# Designing a nanobody against gluconate 2-dehydrogenase subunit 3

The target is gluconate 2-dehydrogenase subunit 3 from Leeuwenhoekiella, or possibly one domain of it. Its site is mostly helical and mixes hydrophobic side chains with several glutamates. Every structure and binding outcome here is a computational prediction, not a measurement.

Target sequence: MIRVFGMVLLLMLTSCLTRDERISEFQEKLGLEKAQVLNDMVDHFENRLQVLYPKLELKDAYLQLLEDLEHQALDNTEMQFQWPEALLLKDINSGLQDDFYMQKFNSKTLNQEGVFFKAMRSQSYYDELIAEYFWVLEQTGRITPSQFASGMLRFDFDPNNFFHKRILVFQFSP

Starting nanobody: QVQLQESGGGLVQAGGSLRLSCAASGSVSSFEYMGWYRQAPGKQREFVAISMKFFIVEAGSVKGRFTISRDNAKNTVYLQMNSLEPEDTAVYYCNVRQDGKDYWGQGTQVTVSA

Predicted structure:
């Protein structure tokens, strides 16, 4: 959902980006190798949604996932999304895993200063969901699957939104 | 320009309940979020619950026992605290954000006896 096009012509003081320019800038800020790994993670996530909801169109599968998470209707195996070992290695070797998390005394915490978080937060001006999700995550350190689903449904999540898909992938990342 | 007043704190037995209230006054318009934090003696202030436009999140340590709610007509946020435990003893602070600025209440003491 891009709300800036018409209003940008009236405001004039800062450069506002189109949808495609926002995606390009995000991918450059994240790093093109990491951006490709993240794209591959989205592709796998969507393949797993089709396995989980084989009779639904992809956009409906996203919404059904959120409803099932809200009602706690999925088991732990279903919520692990069966990330393939080859993709896990790409996640580690590209450095994307280190942009998500840092190790601290045998525990994994969010790397709030990582390039992924910086790249996503740079989009907050354009998107209330991005702004709110990453701010809440900064304050709480984690959001449970059911709390996440409730918030996404309250926002009226857009299954076609490039950035919203990446919020979902991150939420369920290995 | 926003003033917050907490109420509802006090002394309660373990297993009991309290309801905290936080009324906002002054130049109140639209809050980006309203929330509760707490600070026990010798500890850092910690997150308890946040109510935002889309996400409502309670800390893991209080999930299932505490519930945040709001009454926008009264500019008031509530914290319903059930099944209280001695480790919930703390000063509880109300927090709101409006126009990019955070406002804090004075705090209300909650003491849970064994």
């Amino acid at each position: 959902m891009i709300r800036v096009f018409g209003m940008v012509l009236l405001l004039m003081l800062t450069s506002c980006l189109t949808r495609d320019e926002r995606i390009s800038e995000f991918q450059e800020k994240l790093g093109l190798e990491k951006a490709q790994v993240l794209n591959d993670m989205v592709d796998h996530f969507e393949n797993r949604l089709q396995v989980l909801y084989p009779k639904l169109e992809l956009k409906d599968a996203y919404l059904q996932l959120l409803e099932d998470l809200e009602h706690q209707a999925l088991d732990n195996t279903e919520m692990q999304f069966q990330w393939p070992e080859a993709l896990l290695l790409k996640d580690i070797n590209s450095g994307l895993q280190d942009d998500f998390y840092m190790q601290k005394f045998n525990s994994k915490t969010l790397n709030q200063e990582g390039v992924f978080f910086k790249a996503m937060r740079s989009q907050s001006y354009y998107d209330e969901l991005i702004a709110e999700y990453f701010w809440v995550l900064e304050q709480t350190g984690r959001i449970t699957p059911s709390q996440f689903a409730s918030g996404m449904l309250r926002f009226d999540f857009d299954p076609n939104n490039f950035f919203h898909k990446r919020i979902l992938v991150f939420q369920f990342s290995p | 320009q926003v003033q917050l007043q907490e109420s509802g704190g006090g002394l309660v037995q373990a297993g009991g309940s309290l309801r905290l209230s936080c009324a906002a006054s002054g130049s109140v318009s639209s809050f980006e979020y309203m929330g509760w934090y707490r600070q026990a003696p010798g500890k850092q202030r910690e997150f308890v619950a946040i109510s935002m436009k889309f996400f409502i999140v309670e800390a893991g340590s209080v999930k299932g026992r505490f519930t945040i709610s709001r009454d926008n007509a009264k500019n008031t946020v509530y914290l319903q605290m059930n099944s209280l435990e001695p480790e919930d003893t703390a000063v509880y602070y109300c927090n709101v954000r409006q126009d990019g600025k955070d406002y804090w209440g004075q705090g209300t003491q909650v003491t849970v006896s064994a």

Numbering is sequential along each chain, with no antibody scheme. Below, residues numbered 128 or higher are the target's, and all others are the binder's. Each variant is made from the incumbent, the best design so far.

## The CDR2 loop

Problem: Binder F54 rests against target E128, E132, G151, R154 and F155, and F55 against L129, E132, Y133, F148 and G151. What do F54→M and F55→Q do to the strength of the complex?

Solution: They are predicted to weaken it greatly, and the starting design stays. No reliable binding geometry emerges. Polar glutamine plausibly suits the hydrophobic pocket around position 55 poorly, though neither mutation is tested alone.

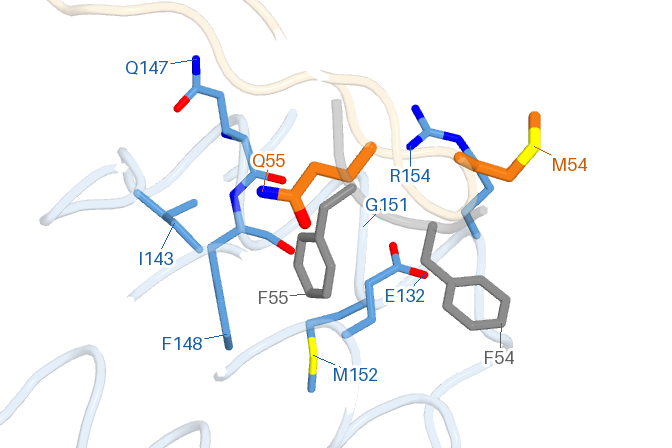
F54→M and F55→Q overlaid on the earlier pose, with old side chains gray, new ones orange, and target residues including E132, F148 and R154 blue. The close-ups each come from a single predicted structure, whose polar contacts are dashed; a bond that most other predictions lack is treated as absent in the text.

Problem: M52 touches target E132, W135 and V136; I56 touches R154; V57 touches V136, T140, I143 and Q147. How does a variant with M52→E, I56→P and V57→F compare with the incumbent?

Solution: It probably underperforms by a wide margin, and is dropped. Its placement is uncertain. Glutamate may repel E132, proline may distort the loop, and phenylalanine may crowd its neighbours.

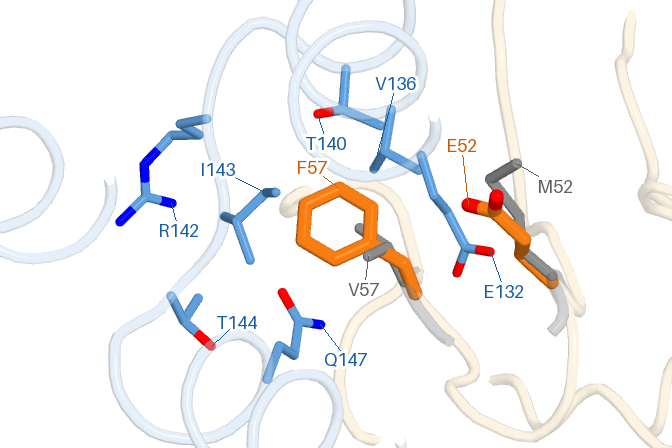
M52→E and V57→F overlaid on the earlier pose, near target E132, V136 and T140.

Problem: M52 still lies against target E132, W135 and V136, and V57 against the patch around I143. Would M52→G with V57→I bind better or worse?

Solution: Better, by prediction, and both mutations carry forward. G52 only grazes E132, I57 keeps valine's partners, and binder Y33 now packs against E132. Isoleucine may fill its patch more fully, or glycine may let the loop settle.

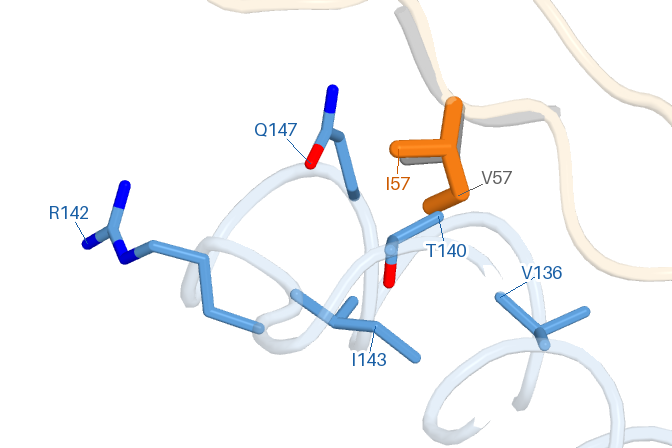
V57→I with target V136, T140, I143 and Q147.

## The glutamates of the site

Problem: Y33 in CDR1 leans on target E132 and W135, while F54 lies between E128 and F155. Would you expect Y33→D and F54→M to help engagement?

Solution: No, modelled engagement seems unaffected, and the incumbent stays. D33 keeps W135 but brings negative charge near E132. M54 reaches L129, Y133 and M152 while losing its backbone hydrogen bonds. New packing may offset these costs.

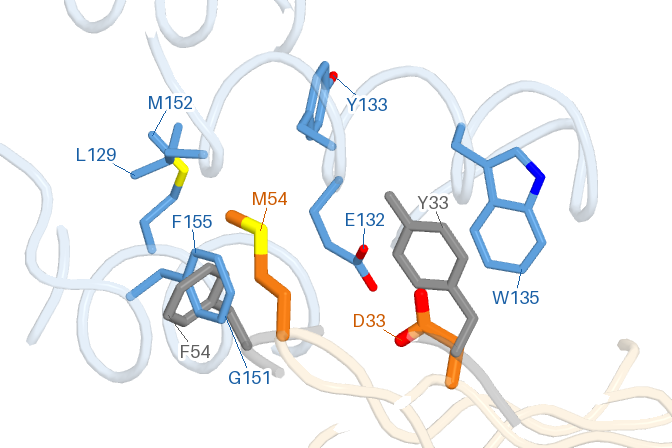
Y33→D and F54→M with target L129, E132, W135 and M152.

Problem: K53 forms a salt bridge with target E128 and a backbone hydrogen bond to E132. Q98 and D99 in CDR3 have no lasting target partners. Do K53→H, Q98→R and D99→R favour or disfavour binding?

Solution: They favour predicted binding, and all join the incumbent. H53 keeps only the backbone bond. Neither new arginine settles against the target, but binder R97 gains a salt bridge with E138, and Y33 a hydrogen bond to E132's backbone. A more positive CDR3 may suit this acidic surface, although no single mutation can be credited.

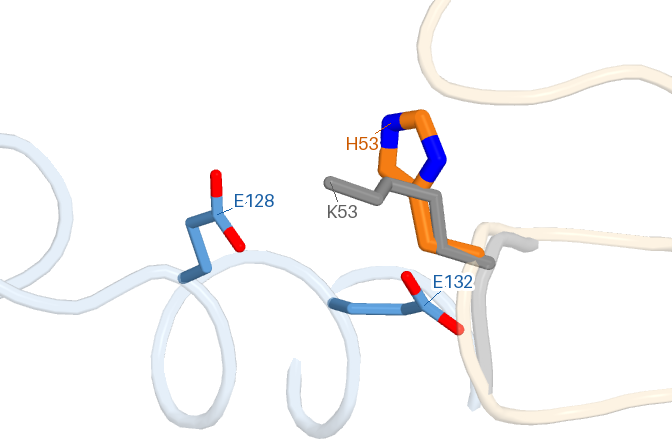
K53→H with target E128 and E132.

## Around binder position 54

Problem: G52 brushes target E132 and W135, F54 contacts E128, E132 and F155, and R97 touches W135 and pairs with E138. Would G52→K, F54→D and R97→L be a gain or a loss?

Solution: A large predicted loss, so the incumbent stands. No dependable complex is modelled. Aspartate probably repels the nearby glutamates, leucine cannot keep the salt bridge, and lysine may fit poorly beside W135.

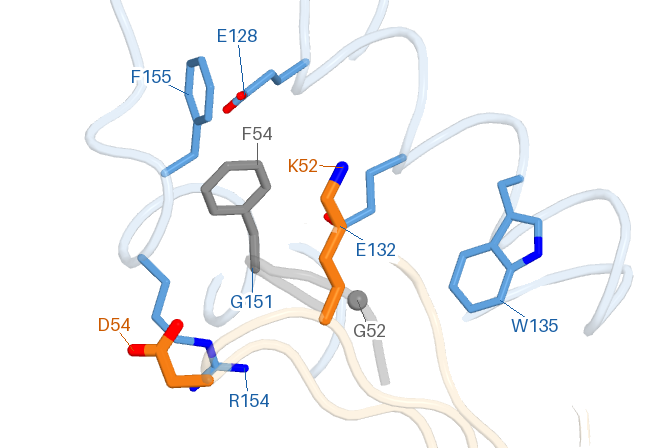
G52→K and F54→D overlaid on the earlier pose, near target E128, E132 and W135.

Problem: G52 lies lightly against target E132 and W135, and F54 covers G151, R154 and F155. What do G52→R and F54→W do to the complex?

Solution: They are expected to weaken it severely and are discarded. Without a trustworthy pose, the cause is uncertain, but both mutations add bulk that this part of the loop may not accommodate.

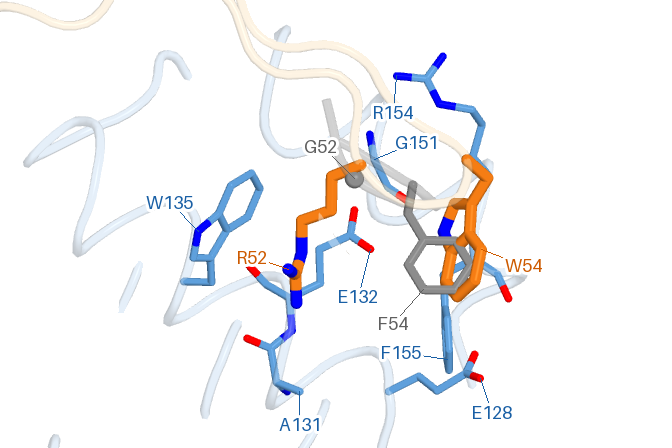
G52→R and F54→W overlaid on the earlier pose, near target E132, W135 and F155.

Problem: F54 contacts target E128 and F155, while F55 occupies a pocket including L129, Y133, V136, I143, F148 and M152. How does F54→W with F55→V compare with the incumbent?

Solution: It probably falls far short, and is not kept. The nanobody has no clear placement. Valine likely underfills the pocket, and tryptophan may be too large at 54.

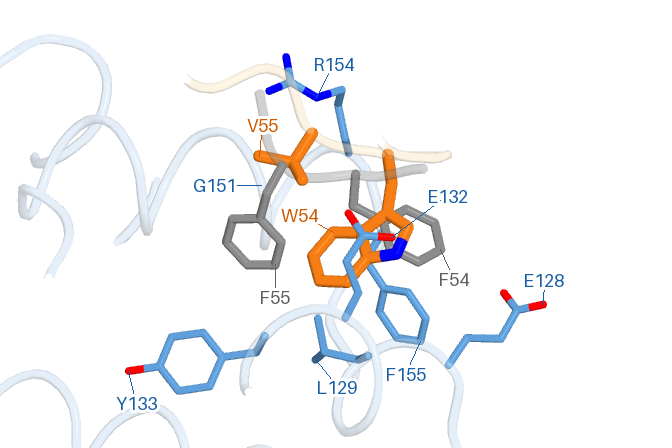
F54→W and F55→V overlaid on the earlier pose, near target L129, Y133 and F155.

Problem: I50 packs against target W135, V136, Q139 and T140, and F54 against the patch around G151. Would I50→T with F54→M bind better or worse?

Solution: Far worse, by prediction, leaving the incumbent in place. T50 makes no stable contact, while M54 again reaches L129 and M152. Because an earlier variant tolerates M54, the smaller, more polar threonine is the likelier cause.

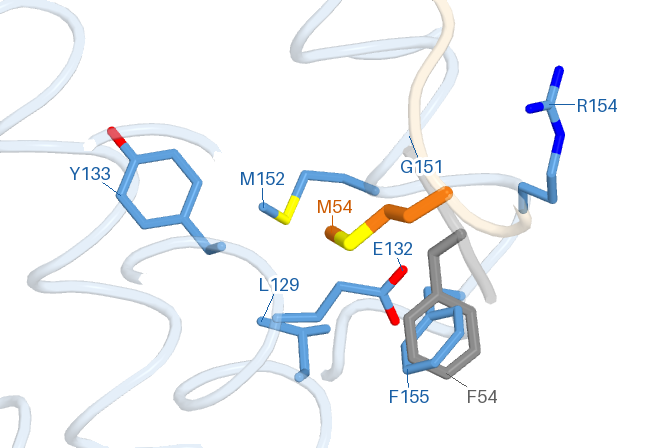
F54→M with target L129, E132, M152 and F155.

## Target W135 and the neighbouring pocket

Problem: Y33 touches target E132 and W135 and hydrogen-bonds to E132's backbone. H53 makes a backbone bond to E132. Should Y33→W and H53→Y help engagement?

Solution: No, they are expected to hinder it, and the incumbent remains. W33 adds contact with A131 but loses the hydrogen bond, whereas Y53 keeps its own. The lost bond or the extra bulk could be responsible.

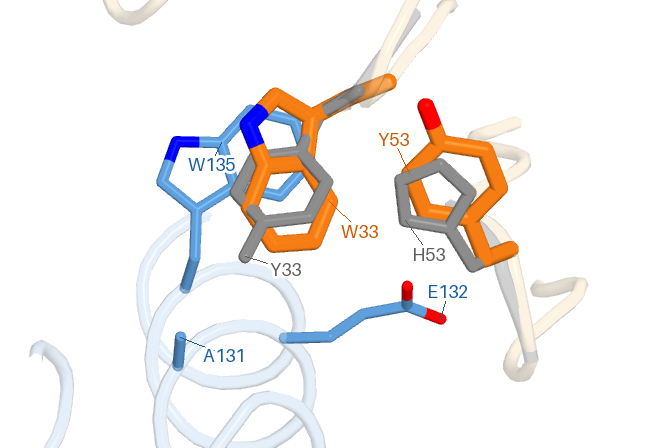
Y33→W and H53→Y with target A131, E132 and W135.

Problem: S51 skims target W135, F55 sits in the hydrophobic pocket, and R97 meets W135 and E138. Do S51→F, F55→N and R97→Y favour or disfavour binding?

Solution: They strongly disfavour computed binding and are rejected. No convincing pose results. Asparagine is probably too small and polar for the pocket, though added bulk at 51 and the removed charge at 97 may contribute.

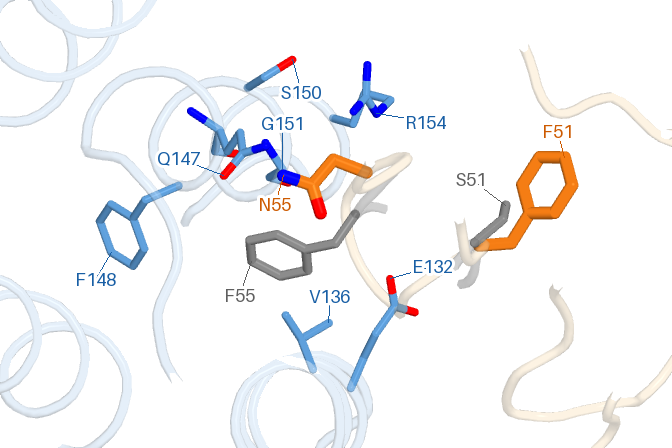
S51→F and F55→N overlaid on the earlier pose, near target E132, V136 and F148.

Problem: M34 in CDR1 hardly reaches target W135, while F55 nestles among Y133, V136, F148 and M152. Would M34→A and F55→W be a gain or a loss?

Solution: A predicted gain, and both carry forward. W55 retains phenylalanine's packing partners and adds hydrogen bonding to the backbone of Q147 and F148. A34 remains marginal. Elsewhere, F54 loses its backbone bond to R154, and binder D102 approaches the like-charged E138. Tryptophan's larger ring and NH donor plausibly explain the gain, though alanine's contribution is not separated.

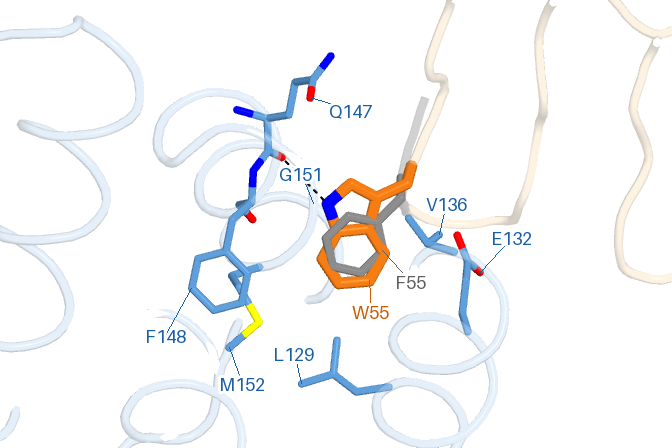
F55→W with target L129, V136, Q147, F148 and M152.

Problem: Y33 holds target E132 and W135, I50 spans W135, V136, Q139 and T140, and I56 grazes R154. What do Y33→L, I50→R and I56→W do to the strength of the complex?

Solution: They weaken it sharply in the prediction, so the incumbent holds. L33 and R50 keep only W135. Framework Y37 loses its hydrogen bond to Q139, and F47 leaves T140. W56 gains contact with Q147. Arginine may disrupt a patch better suited to compact, hydrophobic isoleucine.

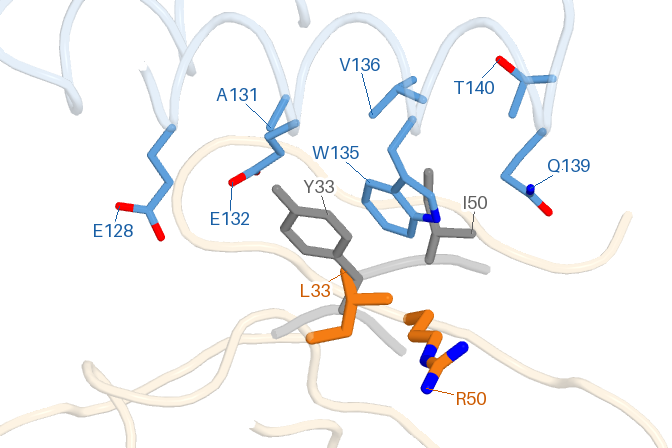
Y33→L and I50→R with target E132, W135, Q139 and T140.

## Charged residues around the pocket

Problem: F54 touches target E128, E132, G151 and F155, and I56 just reaches R154. How does F54→Y with I56→R compare with the incumbent?

Solution: It probably matches the incumbent, which is retained. Y54 hydrogen-bonds to E128 and packs against R154, while R56 places positive charge near R154. The effects may cancel, or each may be small.

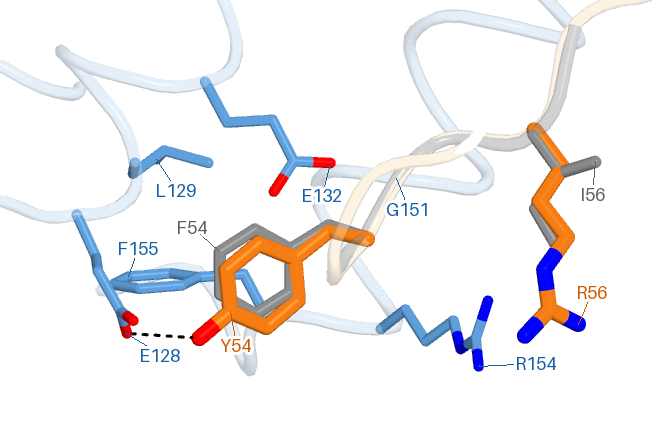
F54→Y and I56→R with target E128, E132, R154 and F155.

Problem: F54 lies between target E128 and F155, and R97 rests on W135 while pairing with E138. Would F54→V with R97→H bind better or worse?

Solution: Neither; predicted binding is about the same, and the incumbent stays. V54 contacts G151, R154 and F155 and keeps the backbone bond to E132. H97 retains W135 without the salt bridge. Apparently neither that bridge nor a ring at 54 is essential.

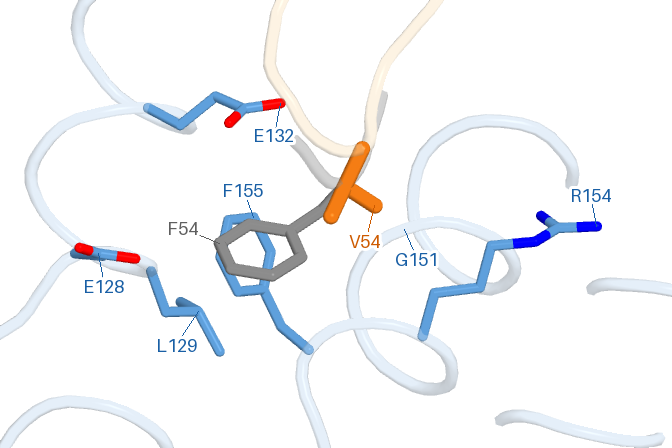
F54→V with target E132, G151, R154 and F155.

Problem: S51 and G52 both brush target W135, and G52 also borders E132. Would you expect S51→H and G52→D to help engagement?

Solution: No, they are predicted to hinder it greatly and are set aside. The binding geometry is unresolved. Aspartate may repel E132, and histidine may need more room than position 51 offers.

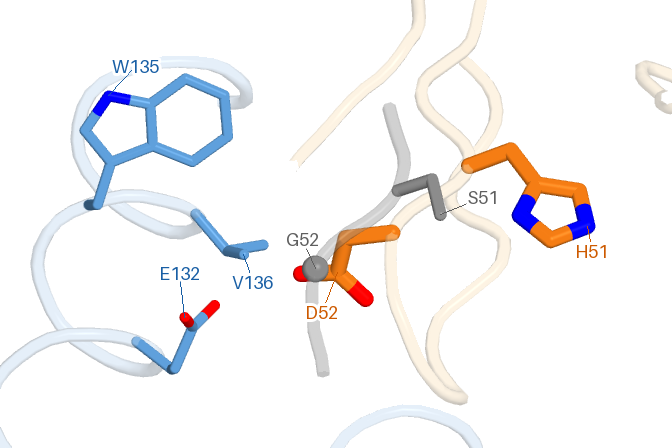
S51→H and G52→D overlaid on the earlier pose, near target E132, W135 and V136.

Problem: Y33 engages target E132 and W135, W55 fills the pocket and bonds to Q147 and F148, and D102 sits near E138. Do Y33→R, W55→F and D102→E favour or disfavour binding?

Solution: They disfavour modelled binding and are not adopted. R33 keeps only W135, F55 lacks tryptophan's side-chain hydrogen bonds, and E102 has no steady partner. R97 also loses W135 and E138. The result fits a preference for tryptophan at 55, but the other losses may matter too.

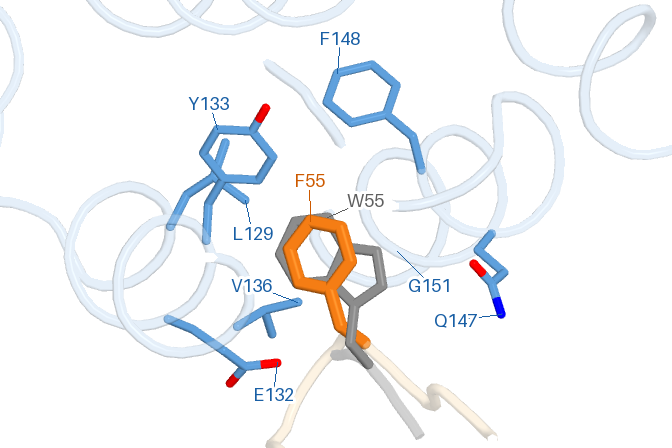
W55→F with target Y133, V136, Q147 and F148.

## The interface as a whole

The best design carries M34→A, M52→G, K53→H, F55→W, V57→I, Q98→R and D99→R. It is predicted to bind far better than the start, with a confidently modelled interface.

Final nanobody: QVQLQESGGGLVQAGGSLRLSCAASGSVSSFEYAGWYRQAPGKQREFVAISGHFWIIEAGSVKGRFTISRDNAKNTVYLQMNSLEPEDTAVYYCNVRRRGKDYWGQGTQVTVSA

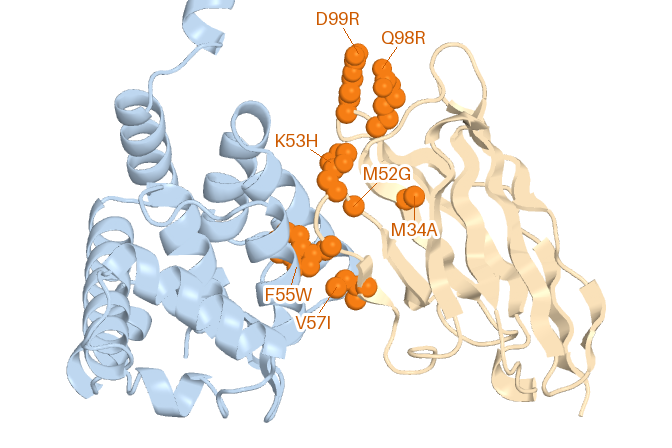
The whole final complex, with the target pale blue, the binder pale orange, and side chains that differ from the start as orange spheres.

The predictions favour an interface centred on CDR2, though these preferences are inferred from combined mutations. Position 55 appears to want a large aromatic side chain, preferably tryptophan, which fills the hydrophobic pocket and hydrogen-bonds to the target backbone. Isoleucine suits position 50, against target W135 through T140, supported by framework Y37 and F47. Backbone hydrogen bonds tie positions 53 to 55 to target E132.

Position 54 is more permissive: phenylalanine, tyrosine, valine and, in one setting, methionine all serve. Y33 and R97 provide supporting contacts at target W135, although aspartate at 33 and histidine at 97 are tolerated.

The predictions favour keeping 51 and 52 small and uncharged. They argue against small or polar residues at 55, polar or charged ones at 50, tryptophan or aspartate at 54, and, more tentatively, tryptophan, leucine or arginine at 33.